# A nanobody against a bacterial DUF4298 domain-containing protein

Target, a bacterial DUF4298 domain-containing protein: MKVLDKLKLLKEAYSDEVELDRVLGKLLDIVLSQYRLRLERYNEELQKFEARYGMKSDEFYRRFEAGELGDAMDFFEWAGLYELRLDILEKIHRLESAS

Starting nanobody, numbered sequentially along the chain: QVQLVESGGGLVQAGGSLRLSCAASGLDVSRYRFAWFRRAPGKEREFVAAIGRRSSRGYYADSVKGRFTISRDHAKNTVSLQMNSLRPEDTAVYYCAAAQDLTFSEQLQDGYKAYWGQGTRVTVSA

Predicted structure:
């Protein structure tokens, strides 16, 4: 069963759009909670890299992008985590702004 | 629906160059990390190159470092692989893969959850 089919069935199951809107809002709250948990885990992993290399992630990313640090696998992993954190913050902001 | 379509493969003599392109529809290339993989006849699929979601820096398999360059074109919504100094050992079907919520190391693993293209064949003759 595809996403659109599931949405059609949900619309049919609820008597009016106000009730469906409330239920969908609760689902978005669950998604937001899951995003916040992912953010916390990204922060924990970033802190491990920061401790290992004695550098804040913002400084690391600037220097990595400038080519100052070389091409070690750790640095690509660190940069990817930094980007995932930025991505999840954008997703959180979008959900918080839609309410 | 997300679709990745590779193009630019073909037959080329050793020492030559090819440019592969991965055209994306249903996704924005600026929101995904991209990788190229290849599968030679009778071998397992292997990692070739990756580019971050925001970073323009590429990570490369040792076998292709200095010869291949991965890049992203936001205007065309494509990711490219420039392949120079081609060798017969580069003969393979090349696949583009896109992932959004993976760590870099997860993206490098074969069989991990990602969107995949159908591949484009590259043949390098001696």
């Amino acid at each position: 069963m595809k996403v659109l089919d599931k949405l059609k069935l949900l619309k049919e199951a609820y008597s009016d759009e106000v009730e469906l809107d409330r239920v969908l809002g609760k689902l978005l709250d669950i998604v937001l909670s899951q995003y916040r948990l992912r953010l916390e885990r990204y922060n924990e992993e970033l802190q491990k890299f920061e401790a290992r290399y004695g550098m804040k992630s913002d400084e690391f990313y600037r220097r990595f992008e400038a080519g100052e640090l070389g091409d070690a696998m750790d640095f690509f992993e660190w940069a990817g985590l930094y980007e995932l954190r930025l991505d999840i913050l954008e997703k959180i902001h979008r959900l918080e702004s839609a309410s | 629906q997300v679709q990745l379509v590779e193009s630019g493969g073909g037959l080329v003599q050793a020492g030559g160059s090819l440019r592969l392109s991965c055209a994306a529809s249903g996704l924005d290339v600026s929101r995904y990390r991209f990788a190229w993989f290849r599968r030679a006849p009778g071998k397992e699929r292997e990692f070739v190159a990756a580019i971050g979601r925001r970073s323009s820096r590429g990570y490369y398999a040792d076998s292709v470092k200095g010869r291949f360059t991965i890049s992203r074109d936001h205007a065309k919504n494509t990711v490219s692989l420039q392949m120079n100094s081609l060798r017969p050992e580069d003969t393979a079907v090349y696949y583009c893969a896109a992932a959004q919520d993976l760590t870099f190391s997860e993206q490098l693993q074969d069989g991990y959850k990602a969107y995949w293209g159908q591949g484009t064949r590259v043949t390098v003759s001696a």

All structures and effects described here were predicted computationally, and none was measured in an experiment.

## The CDR loops against the target's helices

Taken together, G58E and S105N appeared to disfavor predicted binding strongly, leaving no reliable model of the complex. In the starting design, CDR2's G58 had grazed target F76, while CDR3's S105 hydrogen-bonded to target E77. An acid may have been unwelcome near this acidic surface, but either substitution could have been responsible. The start remained the current lead.

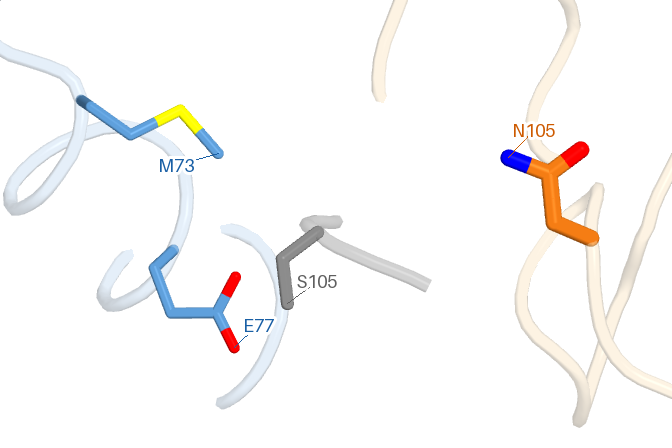
S105N is laid onto the earlier pose, with the old side chain gray, the new one orange, and target M73 and E77 blue. Here and below, any dashes link polar atoms that lie close in one sampled model; only those that persist from model to model count as bonds in the text.

Introducing Q100E and D101Y was predicted to lower binding sharply, and the binder could not be placed with confidence. In CDR3, Q100 had only brushed target L84 and K91, but D101 had formed salt bridges with target R38 and K91. Tyrosine cannot supply that charge, and an acid one position along apparently could not stand in.

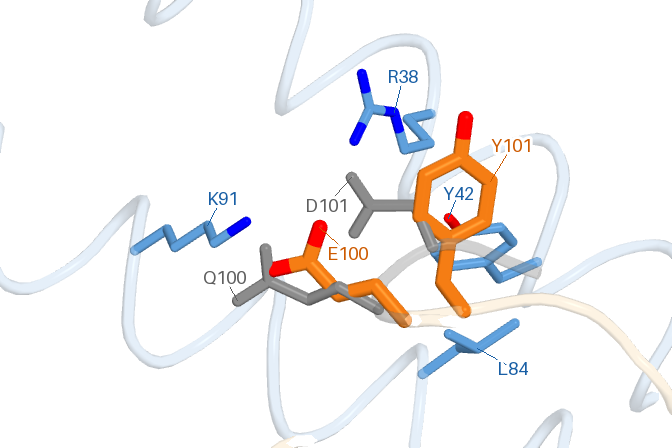
D101Y and Q100E are shown with target R38, Y42, L84 and K91.

R57V with T103R probably impaired binding severely, as modelled, and gave no trustworthy pose. The binder's R57 had lain against target F64 and hydrogen-bonded to its backbone, something a valine side chain cannot do. Binder T103 had rested on target L81, a plausibly poor neighbor for a long, charged arginine.

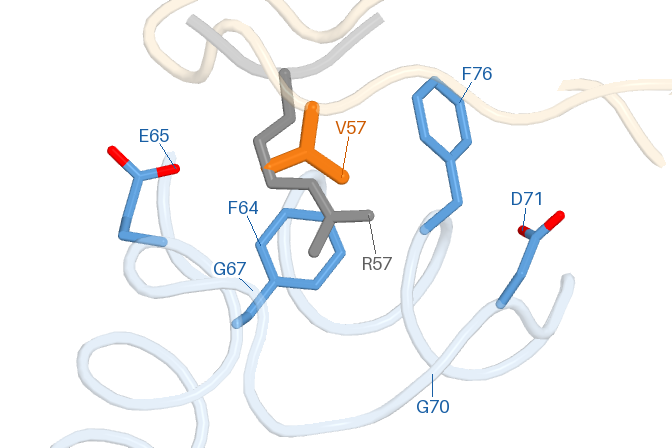
R57V is shown with target F64, E65, G67, G70, D71 and F76.

The CDR1 and CDR2 substitutions R31L and S56P greatly weakened predicted binding, and no dependable complex emerged. The original residues had made only glancing contact with target E90 and E65, respectively, so lost contacts explained little. Proline may have distorted the loop, or removing a positive charge may have reduced attraction to the acidic surface.

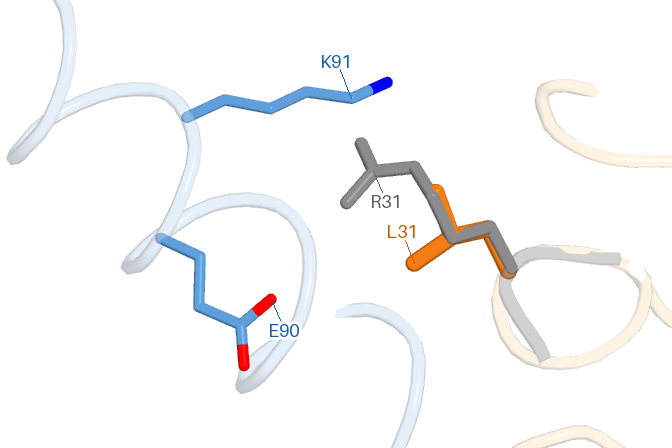
R31L is laid onto the earlier pose beside target E90 and K91.

As a pair, R54N and S105Y appeared to disfavor binding in the model. The binder's R54 had lain along target E83 and L86 and formed salt bridges with D87 and E90, while its S105 had held target E77. Neither replacement found a lasting partner. The binder shifted, bringing its framework F37 and F47 onto target M73 but losing CDR2's backbone bonds to target E83, which suggested that the arginine had helped anchor the loop.

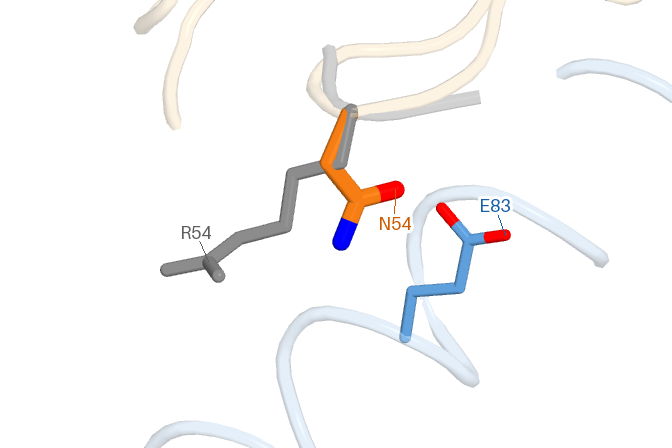
R54N is shown with target E83, the old binder laid onto the new pose.

## The margins and middle of the binding face

Introducing Y32F and K113F raised predicted binding, and this variant became the current lead. Neither position, in CDR1 and CDR3 respectively, touched the target consistently before or after, so the effect was presumably indirect, perhaps through loop conformation. Elsewhere, binder R33 gained a salt bridge to target D87, S56 a backbone hydrogen bond to target E65, and R57 contact with target F76. Binder S105 gave up its side-chain bond to target E77.

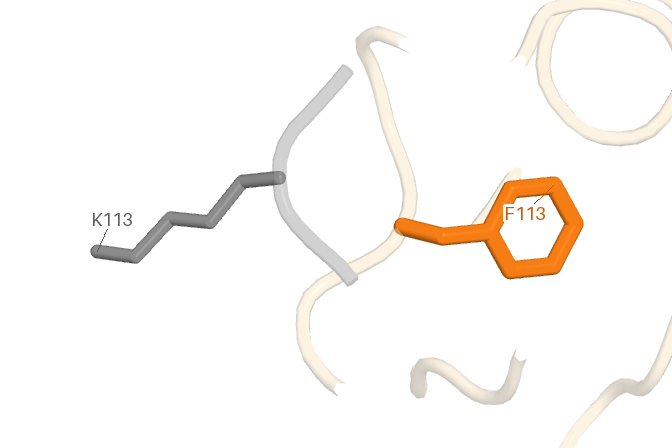
K113F is shown with the old binder laid onto the new pose and no target residue near enough to draw.

G58P with D101L probably impaired binding greatly relative to the new lead, according to the model. Proline skimmed target F76 much as glycine had, whereas leucine gave up the salt bridges to target R38 and K91 for faint contact with R38 and L84. The pose moved, and binder R33 lost target D87. The missing charge pairing seemed the likelier cause.

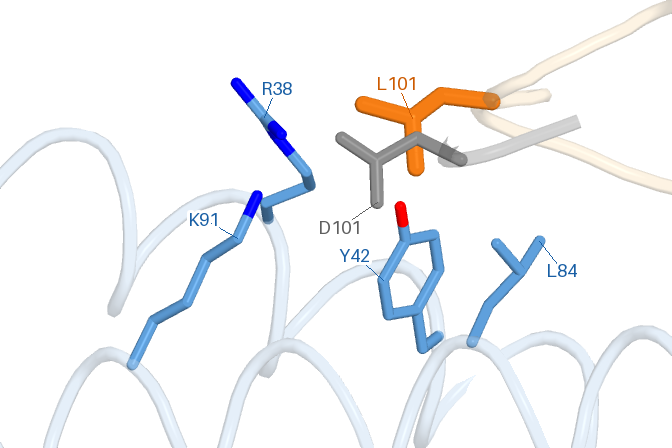
D101L is shown with target R38, Y42, L84 and K91.

The CDR2 substitutions G52M and S56R left predicted binding about as it was, and were not kept. Where glycine had scarcely reached target E83, methionine lay against target F76, A79 and E83. Arginine, however, lost the hydrogen bonds serine had made to target E65. A gain in packing may have offset a loss in polar contact.

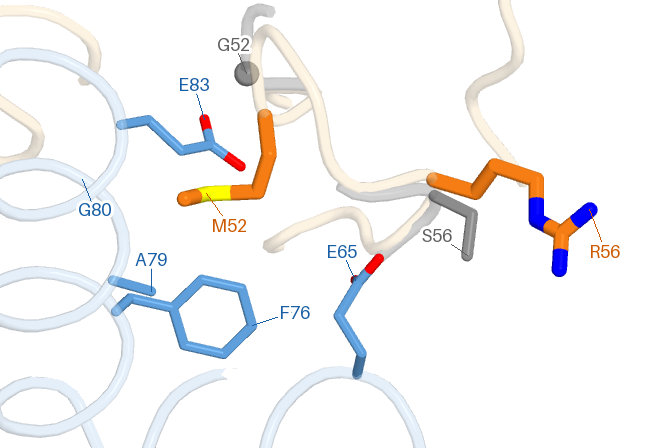
G52M and S56R are shown with target E65, F76, A79, G80 and E83.

Taken together, L102M and F104V appeared to disfavor modelled binding heavily. Binder position 102 stayed at the edge of target L84. F104 had covered target M73, F76 and E77, and the smaller valine no longer reached M73. The recently gained contacts of binder R33, S56 and R57 also went, so the ring may have helped seat the whole face.

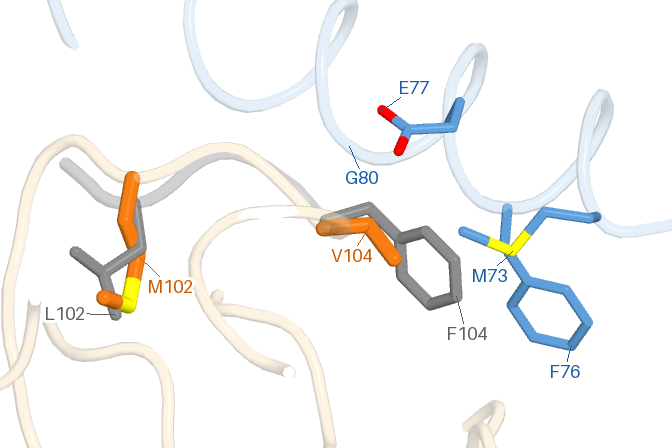
F104V and L102M are shown with target M73, F76, E77 and G80.

## The hydrophobic patch and the charged stretch beyond it

Introducing R31H and Y59I lowered predicted binding steeply. Histidine removed binder R31's proximity to the like-charged target R94 but made no stable contact itself. Y59 had leaned on target F76, and isoleucine touched target F64, D71 and M73 as well. That broader contact came in a shifted pose, however, in which binder R33 and R53 lost interactions with target D87.

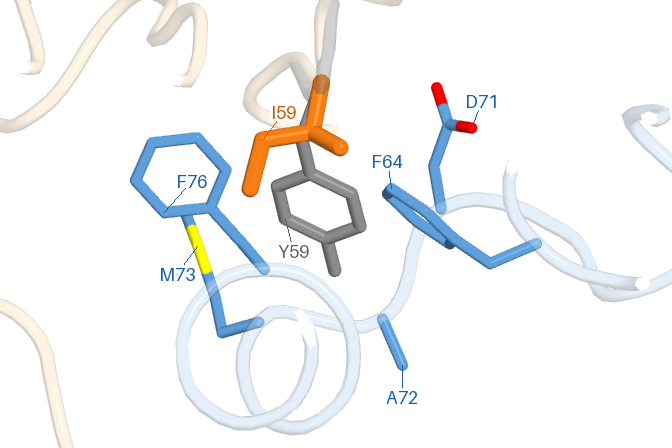
Y59I is shown with target F64, D71, A72, M73 and F76, the old binder laid onto the new pose.

R53Y with Y59D probably impaired binding severely, as the prediction yielded no credible complex. The binder's R53 had formed salt bridges with target D87 and E90, which tyrosine could not maintain. Aspartate, meanwhile, put a charge where Y59's ring had met target F76, likely a costly exchange on a nonpolar surface.

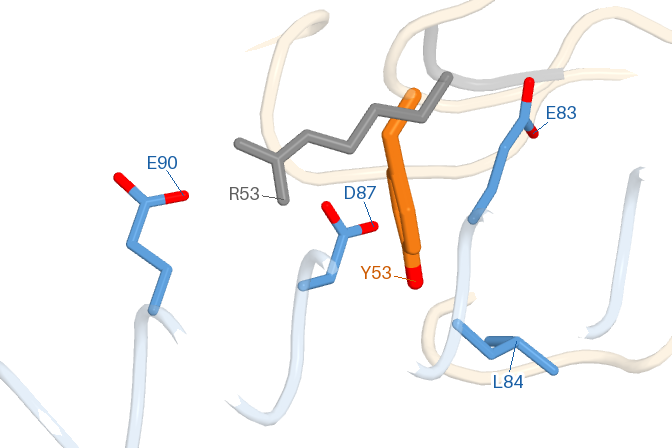
R53Y is shown with target E83, L84, D87 and E90.

The CDR2 combination of R53Y and Y59M weakened predicted binding, though less drastically. Methionine settled against target M73 and F76. Binder Y53 kept the backbone bond to target E83 and lay against E83 and L84, but arginine's salt bridges were gone. Since this step differed from the previous one only at position 59, it indicated that methionine suited that site better than aspartate.

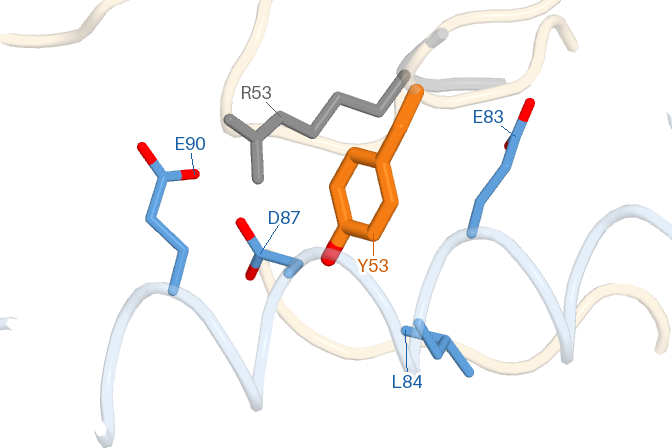
R53Y is drawn among target E83, L84, D87 and E90.

As a pair, Y59I and D101E appeared to disfavor computed binding strongly. Locally little looked amiss: isoleucine contacted target M73 as well as F76, and glutamate retained the bridges to target R38 and K91. Yet binder R33 lost its bridge to target D87, and R53 its bridge to target E90. The altered side-chain lengths may have nudged the loops out of alignment.

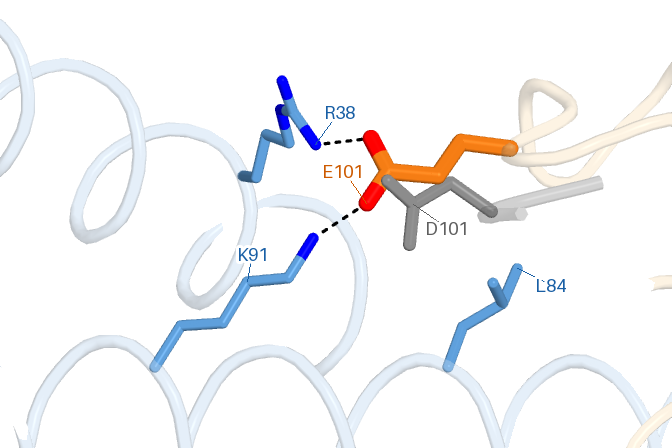
D101E is shown with target R38, L84 and K91.

## CDR2 beside target E65 and E83

Introducing R53I and S55R was expected to lower binding. Isoleucine preserved the backbone bond to target E83 but not the salt bridges to target D87 and E90. Binder S55 had hydrogen-bonded to target Y61, E65 and E83, which arginine merely skirted. Moving the positive charge along the loop apparently did not compensate, even beside acidic residues.

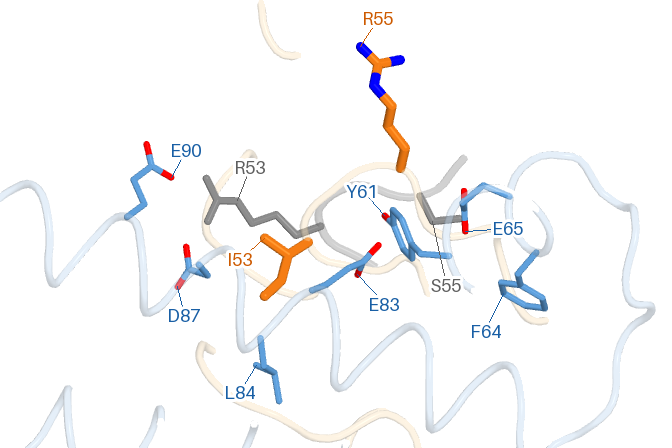
S55R and R53I are shown with target Y61, F64, E65, E83, L84, D87 and E90.

S55H with R57Y probably impaired binding, on the model's estimate. Histidine met target F64 and kept the backbone bond to E83, but lost serine's bonds to target Y61 and E65. Tyrosine still covered target F64 and F76, while its hydrogen bonds moved from the backbone of target F64 and G70 to that of E65 and G67. Binder S56 also lost its backbone bond to target E65, suggesting that bulky rings disturbed this polar network.

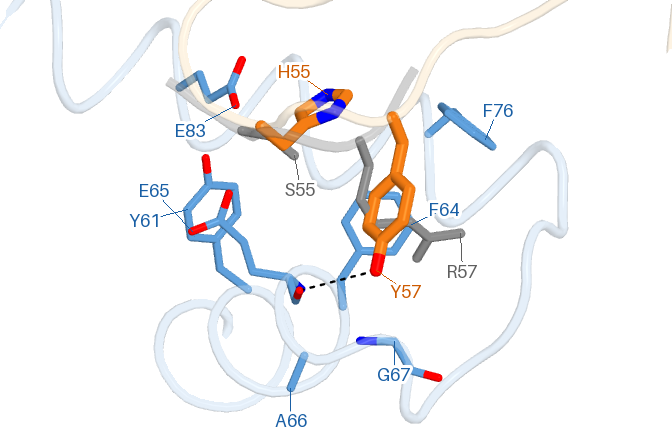
R57Y and S55H are shown with target Y61, F64, E65, A66, G67, F76 and E83.

The CDR2 substitutions G52L and G58P strengthened predicted binding, and both entered the current lead. Where glycine had hardly met target E83, leucine fitted against target A79, G80 and E83, with no contacts lost elsewhere. The small alanine and glycine plausibly left room for it. Binder P58 still only grazed target F76 and may have stiffened the loop, though the two contributions could not be separated. Its acceptance here also pointed toward D101L as the trouble in their earlier pairing.

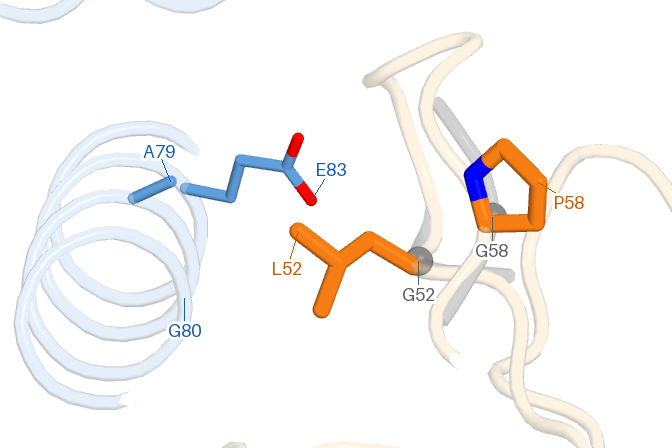
G52L and G58P are shown with target A79, G80 and E83.

## CDR3 and its neighbors

Taken together, Q100E and D101L appeared to disfavor predicted binding relative to this lead. Binder position 100 had no persistent partner with either side chain. Leucine removed the like-charge approach of binder D101 to target D87 and rested against that residue, but forfeited the bridges to target R38 and K91, and the pose shifted. Those bridges seemed to outweigh the repulsion.

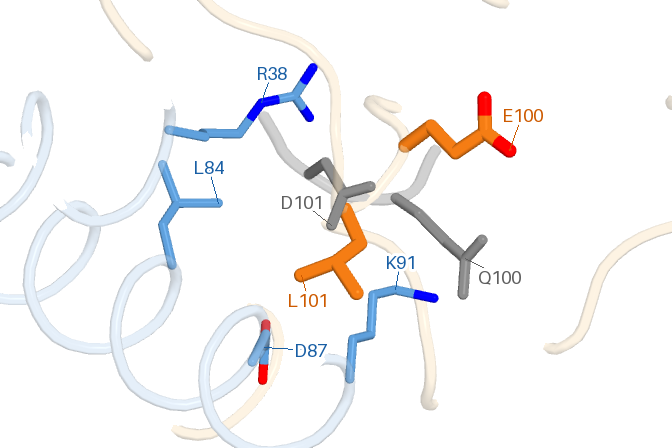
D101L and Q100E are shown with target R38, L84, D87 and K91.

Introducing Y59H and F104Q lowered modelled binding. Histidine kept tyrosine's contacts with target M73 and F76 and added a hydrogen bond to the backbone of target D71. Glutamine left F104's seat on target M73, F76 and E77 and only brushed L84. The binder moved and shed salt bridges to target D87 and E90, consistent with a positioning role for the phenyl ring.

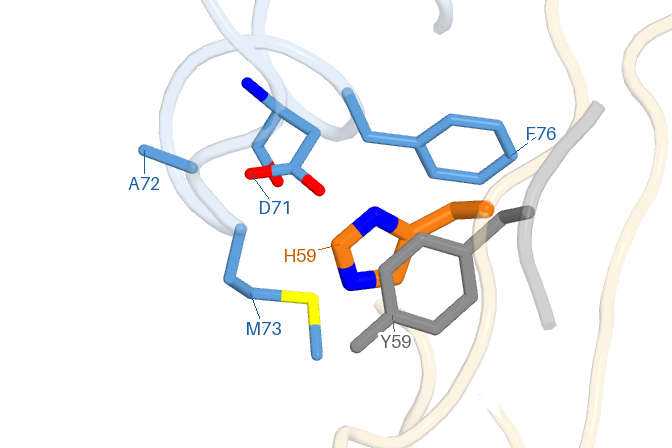
Y59H is shown with target D71, A72, M73 and F76.

## The interface as a whole

The best design carried Y32F, G52L, G58P and K113F. It was predicted to bind far better than the start, with a confidently modelled interface.

Final sequence: QVQLVESGGGLVQAGGSLRLSCAASGLDVSRFRFAWFRRAPGKEREFVAAILRRSSRPYYADSVKGRFTISRDHAKNTVSLQMNSLRPEDTAVYYCAAAQDLTFSEQLQDGYFAYWGQGTRVTVSA

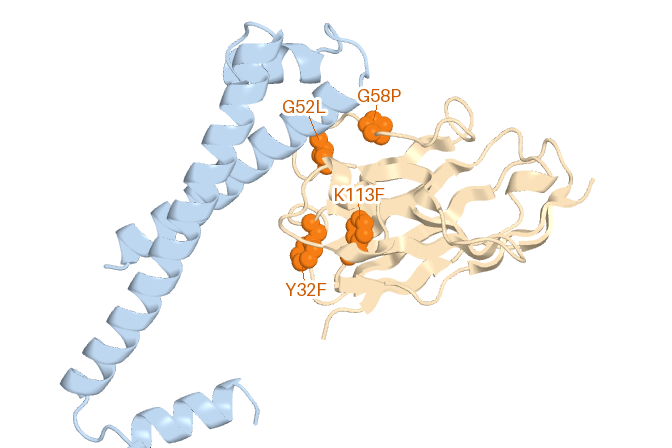
The final complex is shown with the target pale blue, the binder pale orange, and side chains that differ from the start as orange spheres.

The predictions favored a binder that matched both the target's charges and its hydrophobic patch. Arginines at binder positions 33, 53 and 54 served the acidic stretch around target D87 and E90, aspartate at 101 paired with target R38 and K91, and framework K65 met target D71. Aromatic rings at binder 59 and 104 covered target M73 and F76. Small serines at 55 and 56 hydrogen-bonded to target E65, R57 spanned target F64 and F76, and the CDR2 backbone held target E83.

Predicted gains came at positions that had made little or no contact: leucine at 52 over target A79 and G80 together with proline at 58, and the paired phenylalanines at 32 and 113. The models disfavored variants that removed the CDR2 arginines, enlarged S55, replaced either ring at 59 or 104, or changed D101, even to glutamate. Because substitutions came in pairs, these preferences remain inferences, but they favored filling unused space while preserving the existing salt bridges and pose.